# Fitting a nanobody to an aldehyde-activating protein

How do you grip a surface that mixes greasy side chains with polar backbone? This site on a Rhizobium aldehyde-activating protein offers methionine, proline and aromatic rings, spread over strands and loops, alongside an acidic glutamate. A binder has to cover the nonpolar parts while replacing the hydrogen bonds that the polar groups would otherwise make with water.

Target sequence: MTRLATCCCGELSATTNGPPAMVALCNCRSCQRRTGSAFGVAVLFNSENVQCAGEAKGYTRAGDSGHDVTFNFCPGCGTTVYWMPDAYPGFTAVGLGCFEDPSGLEPETVVYGRLQHPWVKLQAG

Starting nanobody (VHH): QLQLVESGGGLVQAGGSMRLSCAASRNTEKDIVGWHRQAPGKQRELVAKILREFPYYADSVKGRFTISRDNTKNTVYLQMNSLKVEDTAVYYCAALEISIQEYYWGQGTQVTVSS

Structure prediction before any mutation:
């Protein structure tokens, strides 16, 4: 199955082939800041199954695990579409909200559950 | 705590094969489990890892090594073929528990490849 993920303006994209290795809901403060939301949802793929297109700008920070993470965002609209965490070499994460059709991409792993806001209730899990 | 126990190391002639096993104290299907190695005087390096059925291999071993898992035994295997003297190292099993972003390490098993 091929899926398309894009930034808000459509200029930066990632095309994925086959099933993700994991769909993770991350409650860390960095994911909250990056998304401006209560948590981030990352869809993790083997990098050989992800093809990126369009101009991206990178932002690198130390991750909460101590490894660097470089986020690729659209310079025109600011949407972060994909990133390659150094802690997970060979994998590319794609933001769930960037997919045109996110059906079947429900989170199965909750990361940093102790930071989950108490008003967030997860239905499946 | 997650416990990892390696086995299967030893002495082998160049060109030979060996299989390492990493037995985990619980199911690790939702973890990244893999192998690192450290040769004398060198830094520890990633060899291979697996998340579910999705493996990753360092370039130096791609095509020669195969990582696999048996979830009924909570065990991850590293099949090493066409061994070279450069593969001589202590091999460590490692797991990243994704939910809490913590690494767990085994004690290591020596692999020695003689010419």
């Amino acid at each position: 199955m091929t899926r398309l993920a894009t930034c808000c303006c459509g200029e930066l994209s990632a095309t994925t082939n086959g099933p993700p290795a994991m769909v993770a809901l991350c409650n860390c403060r960095s994911c909250q800041r990056r998304t401006g939301s209560a948590f981030g949802v990352a869809v993790l793929f083997n990098s050989e199954n992800v093809q990126c297109a369009g101009e991206a700008k990178g932002y690198t920070r130390a991750g909460d695990s101590g490894h660097d993470v470089t986020f690729n965002f659209c310079p025109g609209c600011g949407t972060t579409v994909y990133w390659m965490p150094d802690a997970y070499p060979g994998f590319t994460a794609v933001g769930l909200g960037c997919f045109e059709d996110p059906s079947g991409l429900e989170p199965e792993t909750v990361v940093y559950g102790r930071l989950q806001h108490p008003w967030v209730k997860l239905q499946a899990g | 705590q997650l416990q990892l126990v390696e086995s299967g190391g030893g002495l082998v002639q160049a060109g030979g094969s060996m299989r390492l096993s990493c037995a985990a104290s619980r199911n690790t299907e939702k973890d990244i489990v893999g192998w690192h190695r450290q040769a004398p005087g060198k830094q520890r390096e990633l060899v291979a890892k697996i998340l579910r059925e999705f493996p990753y291999y360092a370039d130096s071993v791609k095509g020669r090594f195969t990582i696999s898992r048996d979830n009924t035994k909570n065990t991850v295997y590293l099949q090493m073929n066409s061994l070279k003297v450069e593969d001589t190292a202590v091999y460590y099993c490692a797991a990243l528990e994704i939910s809490i972003q913590e690494y767990y390490w085994g004690q290591g098993t020596q692999v020695t490849v003689s010419s």

All structures and binding effects here are computed, not measured in a laboratory. Residues are numbered sequentially along each chain, without an antibody numbering scheme. A script picks the mutations, and each variant is compared with its parent, the best design so far.

## I100T+Q101E

Which way does binding move with I100T+Q101E? Upward, in the prediction, and this variant becomes the parent.

Both positions lie in the binder's CDR3 loop. Q101 hydrogen-bonds to target Y88 and rests against target V111 and Y112. Glutamate keeps those contacts, reaches target S65 and adds a hydrogen bond to Y112. Position 100 only grazes Y112 either way. Elsewhere, binder L46 meets target P89, and binder I98 meets Y88. The extra hydrogen bond is a plausible contributor, but this comparison cannot separate the mutations.

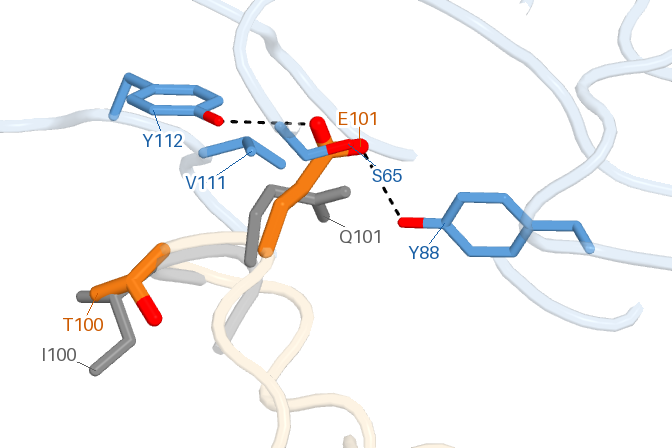
I100T+Q101E, with old side chains in gray, new ones in orange, and target S65, Y88, V111 and Y112 in blue. Each close-up shows one of several predicted models, with close polar atoms joined by dashes; the text counts only contacts that most of the models share.

## L51M

Imagine the parent with only L51M changed. How does its affinity compare? It is predicted to be far lower.

In CDR2, L51 nestles against target M22 and F91. Methionine is also hydrophobic, but this variant yields no reliable bound structure. Leucine's particular shape may matter as much as its greasiness.

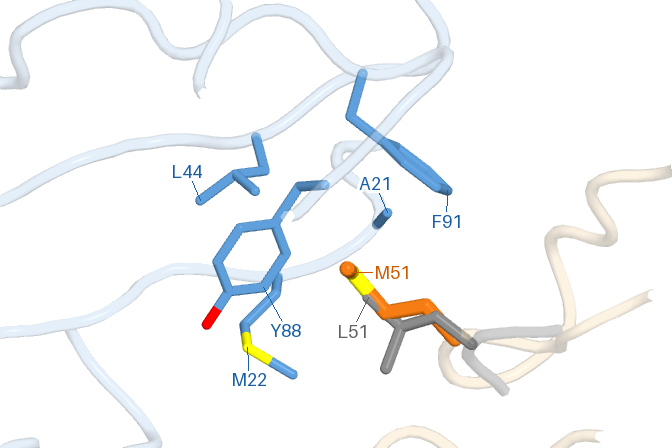
L51M beside target A21, M22, L44, Y88 and F91.

## T100H

Is it true that T100H weakens binding? Yes, predicted binding falls sharply.

Binder T100 only brushes target Y112, yet with histidine there the nanobody cannot be placed with confidence. The parent's contacts do not explain so large a loss.

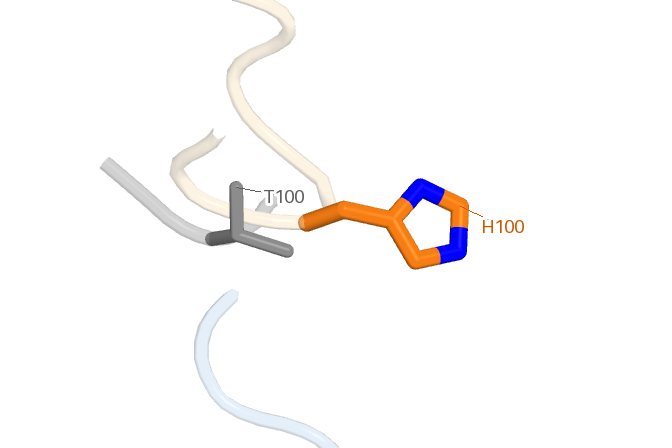
T100H, with no target residue close enough to draw.

## Y56V+T100L

True or false: Y56V+T100L favors binding. False; predicted binding is about the same, and the parent stays.

In CDR2, Y56 lies against target P89 and G90, whereas valine touches G90 and F91. Leucine at 100 remains at the fringe of target Y112. Binder F54 gains target P19, while binder L46 loses P89 and binder I98 loses target M22. The mutations could each be neutral, or they could cancel.

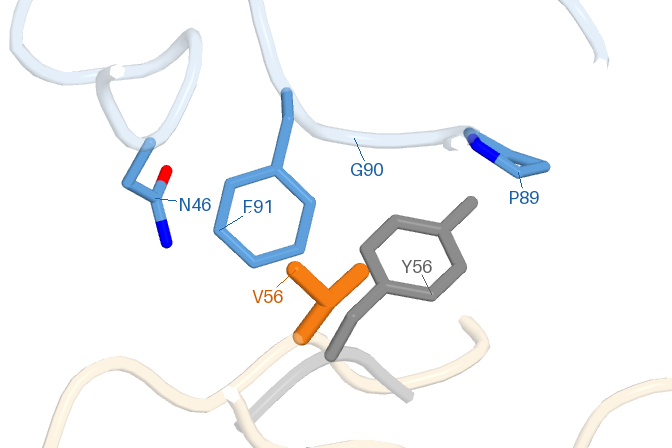
Y56V beside target N46, P89, G90 and F91.

## F54M+Y103E

Where does F54M+Y103E take predicted binding? Steeply downward.

Methionine at CDR2 position 54 keeps phenylalanine's contacts with target A21, N46 and F91. In CDR3, Y103 leans on target H67, which glutamate hardly reaches. Binder K30 also loses its hydrogen bond to the backbone of target E108. Removing either aromatic ring could be costly, so neither mutation takes the blame alone.

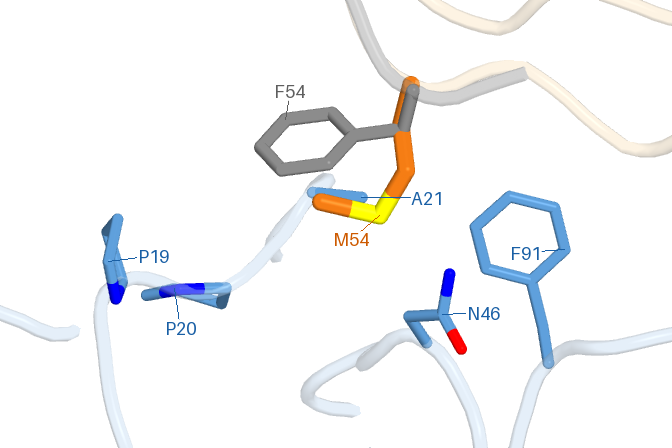
F54M beside target P19, P20, A21, N46 and F91.

## R52N+S99I

Suppose the parent acquires R52N+S99I. What happens to affinity? The predicted affinity is much lower, with no dependable pose.

In CDR2, R52 hydrogen-bonds to the backbone of target A21 and forms a salt bridge with target E108, which short, neutral asparagine cannot reproduce. Binder S99 pairs backbone to backbone with target Y112. Isoleucine could keep that bond in principle, though its branched side chain might crowd the loop. Either change could be responsible.

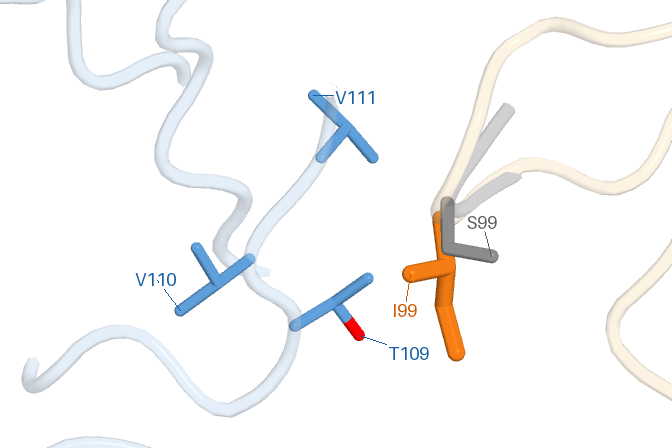
S99I beside target T109, V110 and V111.

## P55G+E101Q

A colleague expects P55G+E101Q to bind more poorly than the parent. Does the prediction agree? Yes, it does.

Proline and glycine at CDR2 position 55 both just skim target N46. Glutamine at 101 keeps the hydrogen bond to target Y88, but gives up the one to target Y112 and the contacts with target S65 and V111. That fits a preference for glutamate, although glycine may also loosen CDR2.

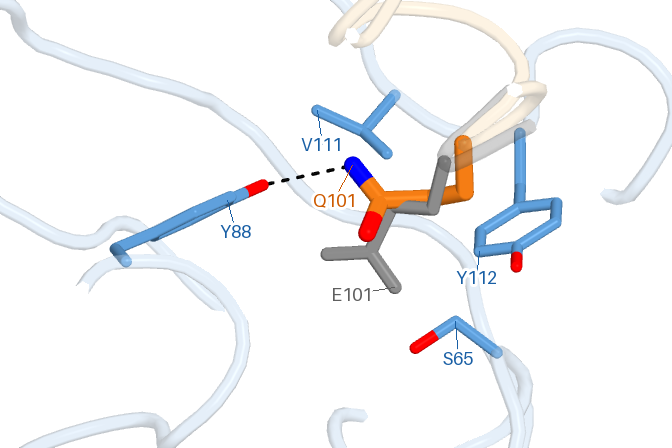
E101Q beside target S65, Y88, V111 and Y112.

## I98M

True or false: I98M strengthens binding. False; the computed result is roughly unchanged, and the mutation is not kept.

In CDR3, I98 spans target M22 and Y88. Methionine retains only Y88, and binder L46 slips off target P89. The lost contacts appear to matter little here.

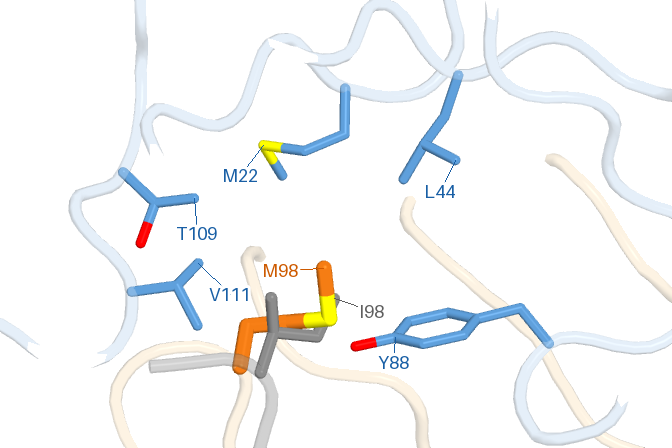
I98M beside target M22, L44, Y88, T109 and V111.

## L51Y

In which direction does L51Y push binding? Far downward, according to the prediction.

Binder L51 sits against target M22 and F91, and an aromatic ring might seem a natural partner for both. Yet no convincing complex emerges with tyrosine. Its rigid ring and hydroxyl may not fit the space that leucine occupies.

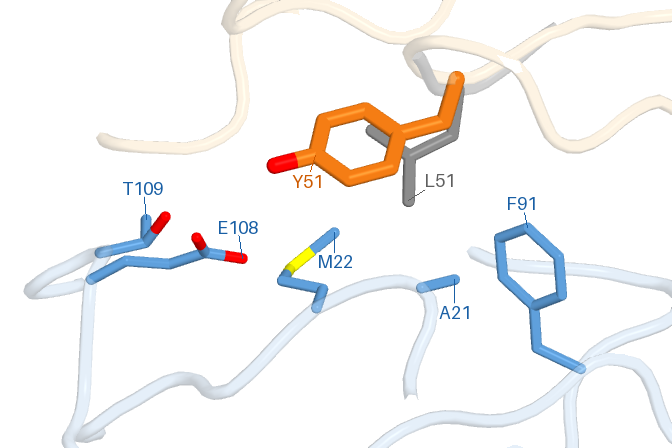
L51Y beside target A21, M22, F91, E108 and T109.

## Y56V

Picture a variant that differs from the parent only by Y56V. How does its affinity compare? It is predicted to be higher, making this the new parent.

Valine again trades target P89 for F91 while keeping G90. A compact hydrophobic group may sit better beside that ring, enough to outweigh binder L46 losing P89 and binder I98 losing target M22. Since Y56V+T100L is neutral on the same parent, T100L appears to cancel the benefit, for reasons its contacts do not reveal.

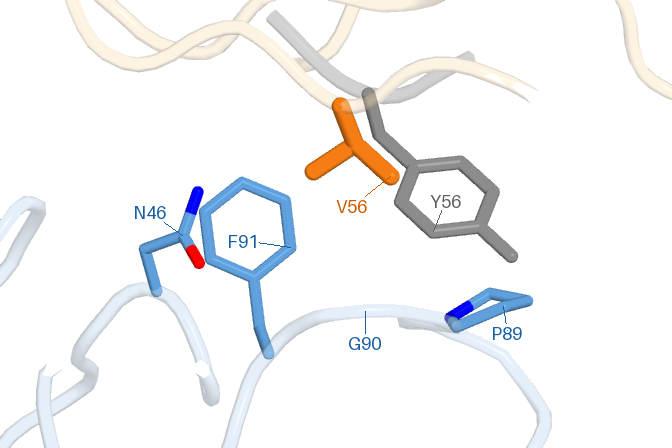
Y56V beside target N46, P89, G90 and F91.

## L51H+E101D

Does L51H+E101D bind more poorly than the new parent? Yes, by a wide predicted margin, and its placement on the target is uncertain.

Histidine brings a polar ring to where binder L51 meets the nonpolar target residues A21, M22 and F91. Aspartate keeps the charge of binder E101 but is a carbon shorter, perhaps too short for the hydrogen bonds to target Y88 and Y112. The two effects cannot be untangled here.

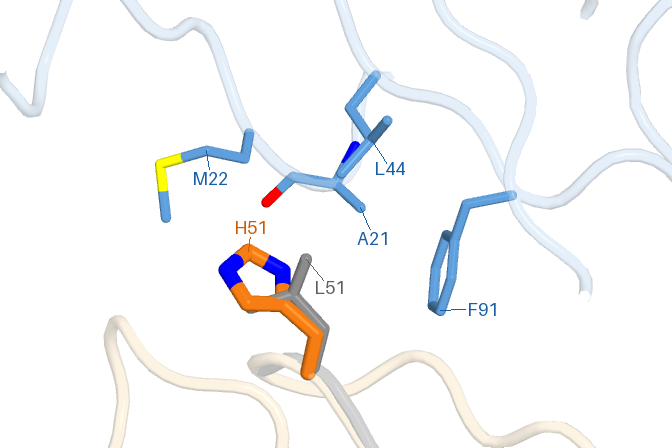
L51H, with the variant laid onto the earlier design's pose, beside target A21, M22, L44 and F91.

## F54M

True or false: F54M alone favors binding. False; it is predicted to weaken binding.

In this parent, F54 covers target P19, P20 and A21. Methionine keeps A21 but leaves the prolines for target N46 and F91. Binder R52 loses its hydrogen bond to A21 and binder K49 stops packing against target P89, though binder I98 regains target M22. Aromatic rings stack well on proline, which may favor phenylalanine in this setting.

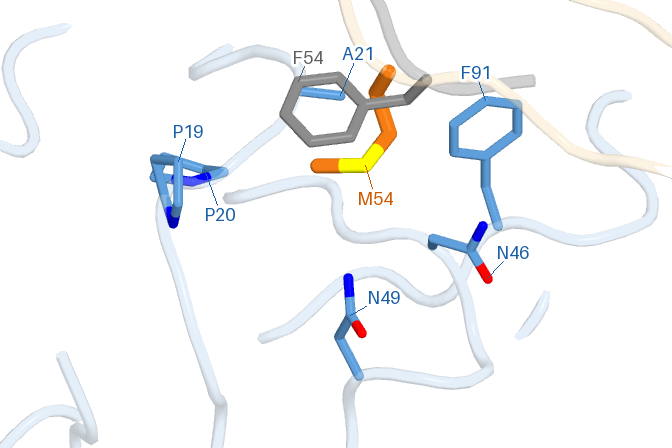
F54M beside target P19, P20, A21, N46, N49 and F91.

## L51V

Which way does binding go with L51V? Sharply down in the prediction, leaving no trustworthy pose.

Valine is branched and hydrophobic like leucine, but may be too short to reach across target A21, M22 and F91. With smaller, larger and more flexible replacements all faring badly, binder position 51 seems to demand a close match in shape.

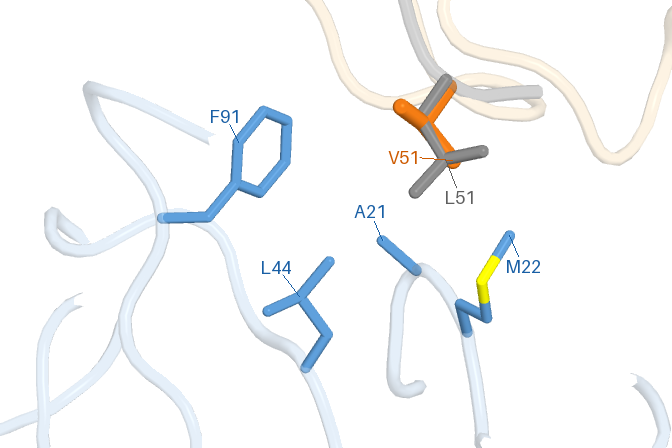
L51V beside target A21, M22, L44 and F91.

## L96R

Imagine making just L96R. Where does affinity end up? Far below the parent's, as modelled.

In CDR3, L96 rests on target A87 and Y88. The arginine variant has no credible bound arrangement to inspect, but putting a long, charged side chain into a nonpolar contact probably carries both crowding and desolvation costs.

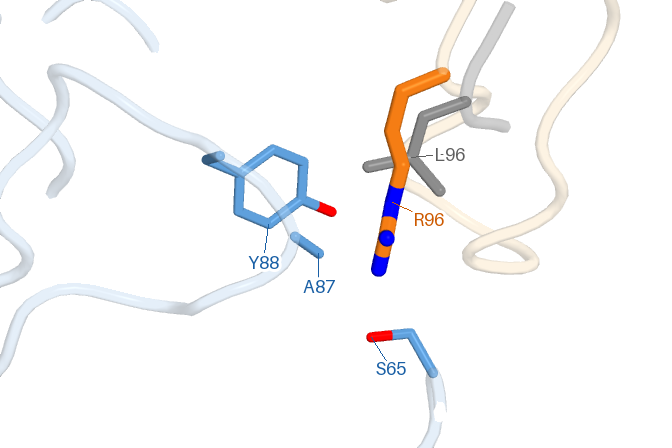
L96R beside target S65, A87 and Y88.

## K49I

Is it true that K49I weakens binding? No, it is predicted to strengthen it, and the mutation is carried forward.

In CDR2, K49 hydrogen-bonds to the backbone of target P89 and lies along P89 and target F91. Isoleucine keeps only the packing with P89, while binder F54 gains F91 and binder E101 regains target V111. Stripping water from lysine's charge may cost more than its hydrogen bond repays.

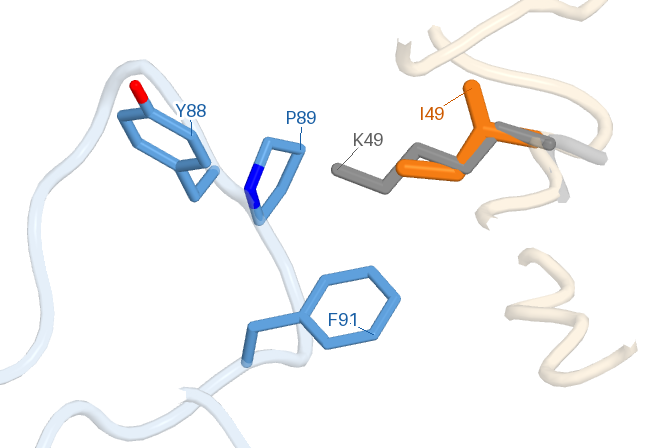
K49I beside target Y88, P89 and F91.

## F54M with I49 in place

True or false: F54M favors binding in this parent. False; predicted binding is comparable, and F54 stays.

Methionine again gives up target P19 and P20, touching target A21, N46 and F91. Binder I98 gains target M22, and binder Y103 gains target A87. Binder R52 loses its bond to A21 here too, so that loss alone cannot explain the earlier penalty. The cost of F54M apparently depends on the residue at binder position 49.

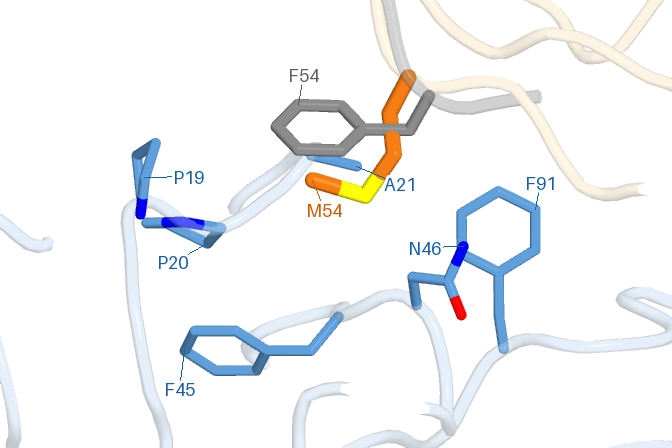
F54M beside target P19, P20, A21, F45, N46 and F91.

## T100I

Where does T100I move predicted binding? Essentially nowhere, so the parent keeps threonine.

Both side chains scarcely reach target Y112. Binder I98 picks up target M22 and binder Y103 picks up target A87, while binder K30 loses its bond to the backbone of target E108. Restoring the original isoleucine makes little difference, which hints that Q101E drives the gain from I100T+Q101E, although the surrounding sequence now differs.

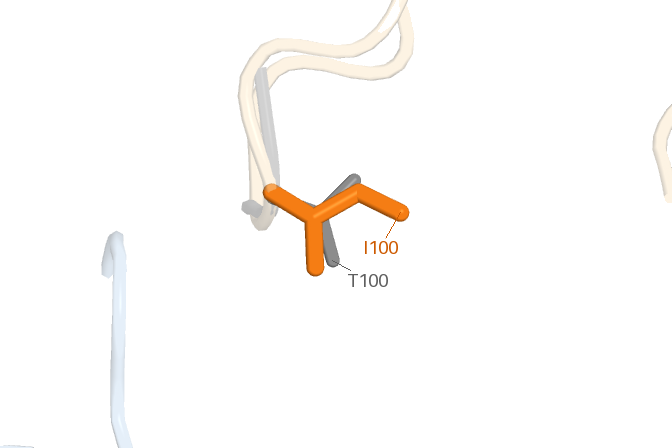
T100I, with no target residue near enough to show.

## V56Y

Consider the parent with only V56Y changed. How does its affinity compare? It is predicted to be lower, so valine stays.

Tyrosine returns to target P89 and G90 and abandons target F91. Packing also disappears between binder I32 and F91, binder F54 and target P19, and binder E101 and target Y88. The larger ring may keep the rest of the interface from seating closely.

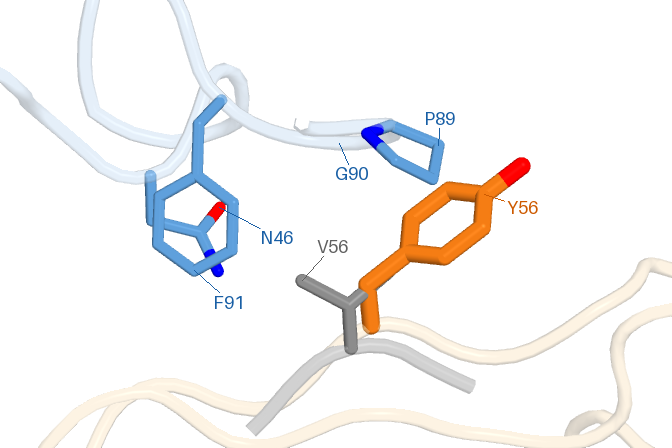
V56Y beside target N46, P89, G90 and F91.

## What this target wants from a binder

The best design carries K49I+Y56V+I100T+Q101E. It is predicted to bind far better than the starting nanobody, with a confidently modelled interface.

Final sequence: QLQLVESGGGLVQAGGSMRLSCAASRNTEKDIVGWHRQAPGKQRELVAIILREFPVYADSVKGRFTISRDNTKNTVYLQMNSLKVEDTAVYYCAALEISTEEYYWGQGTQVTVSS

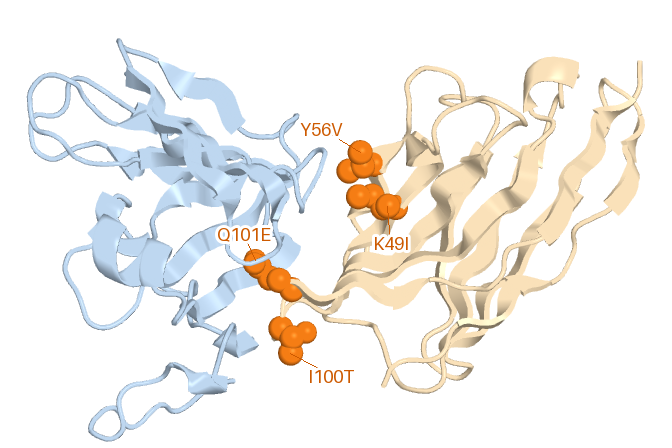
The whole final complex, with the target in pale blue, the binder in pale orange, and side chains that differ from the start as orange spheres.

The predictions favor a closely fitted hydrophobic center. Leucine at binder position 51 covers target A21, M22 and F91, and leucine at 96 covers target A87 and Y88. Along target P89, G90 and F91, aliphatic side chains do well: isoleucine at binder position 49 and valine at 56. Phenylalanine at 54 reaches target P19 and P20, although methionine is comparable once binder I49 is present.

Around that center, the favored design has well-placed polar partners. Binder R52 pairs with target E108, binder E101 hydrogen-bonds to target Y88 and Y112, and binder S99 joins the backbone of Y112. Binder Y103 rests on target H67 and bonds to the backbone of A87. These binder positions are mutated only in pairs, so their individual importance is less certain.

The predictions argue against replacing binder L51, even conservatively, and against arginine at 96, lysine at 49 or tyrosine at 56. There is some freedom at binder position 98, which accepts methionine, and at 100, which accepts threonine or isoleucine. Even that lightly engaged position has limits, though: leucine at 100 appears unhelpful, and histidine carries a large predicted penalty.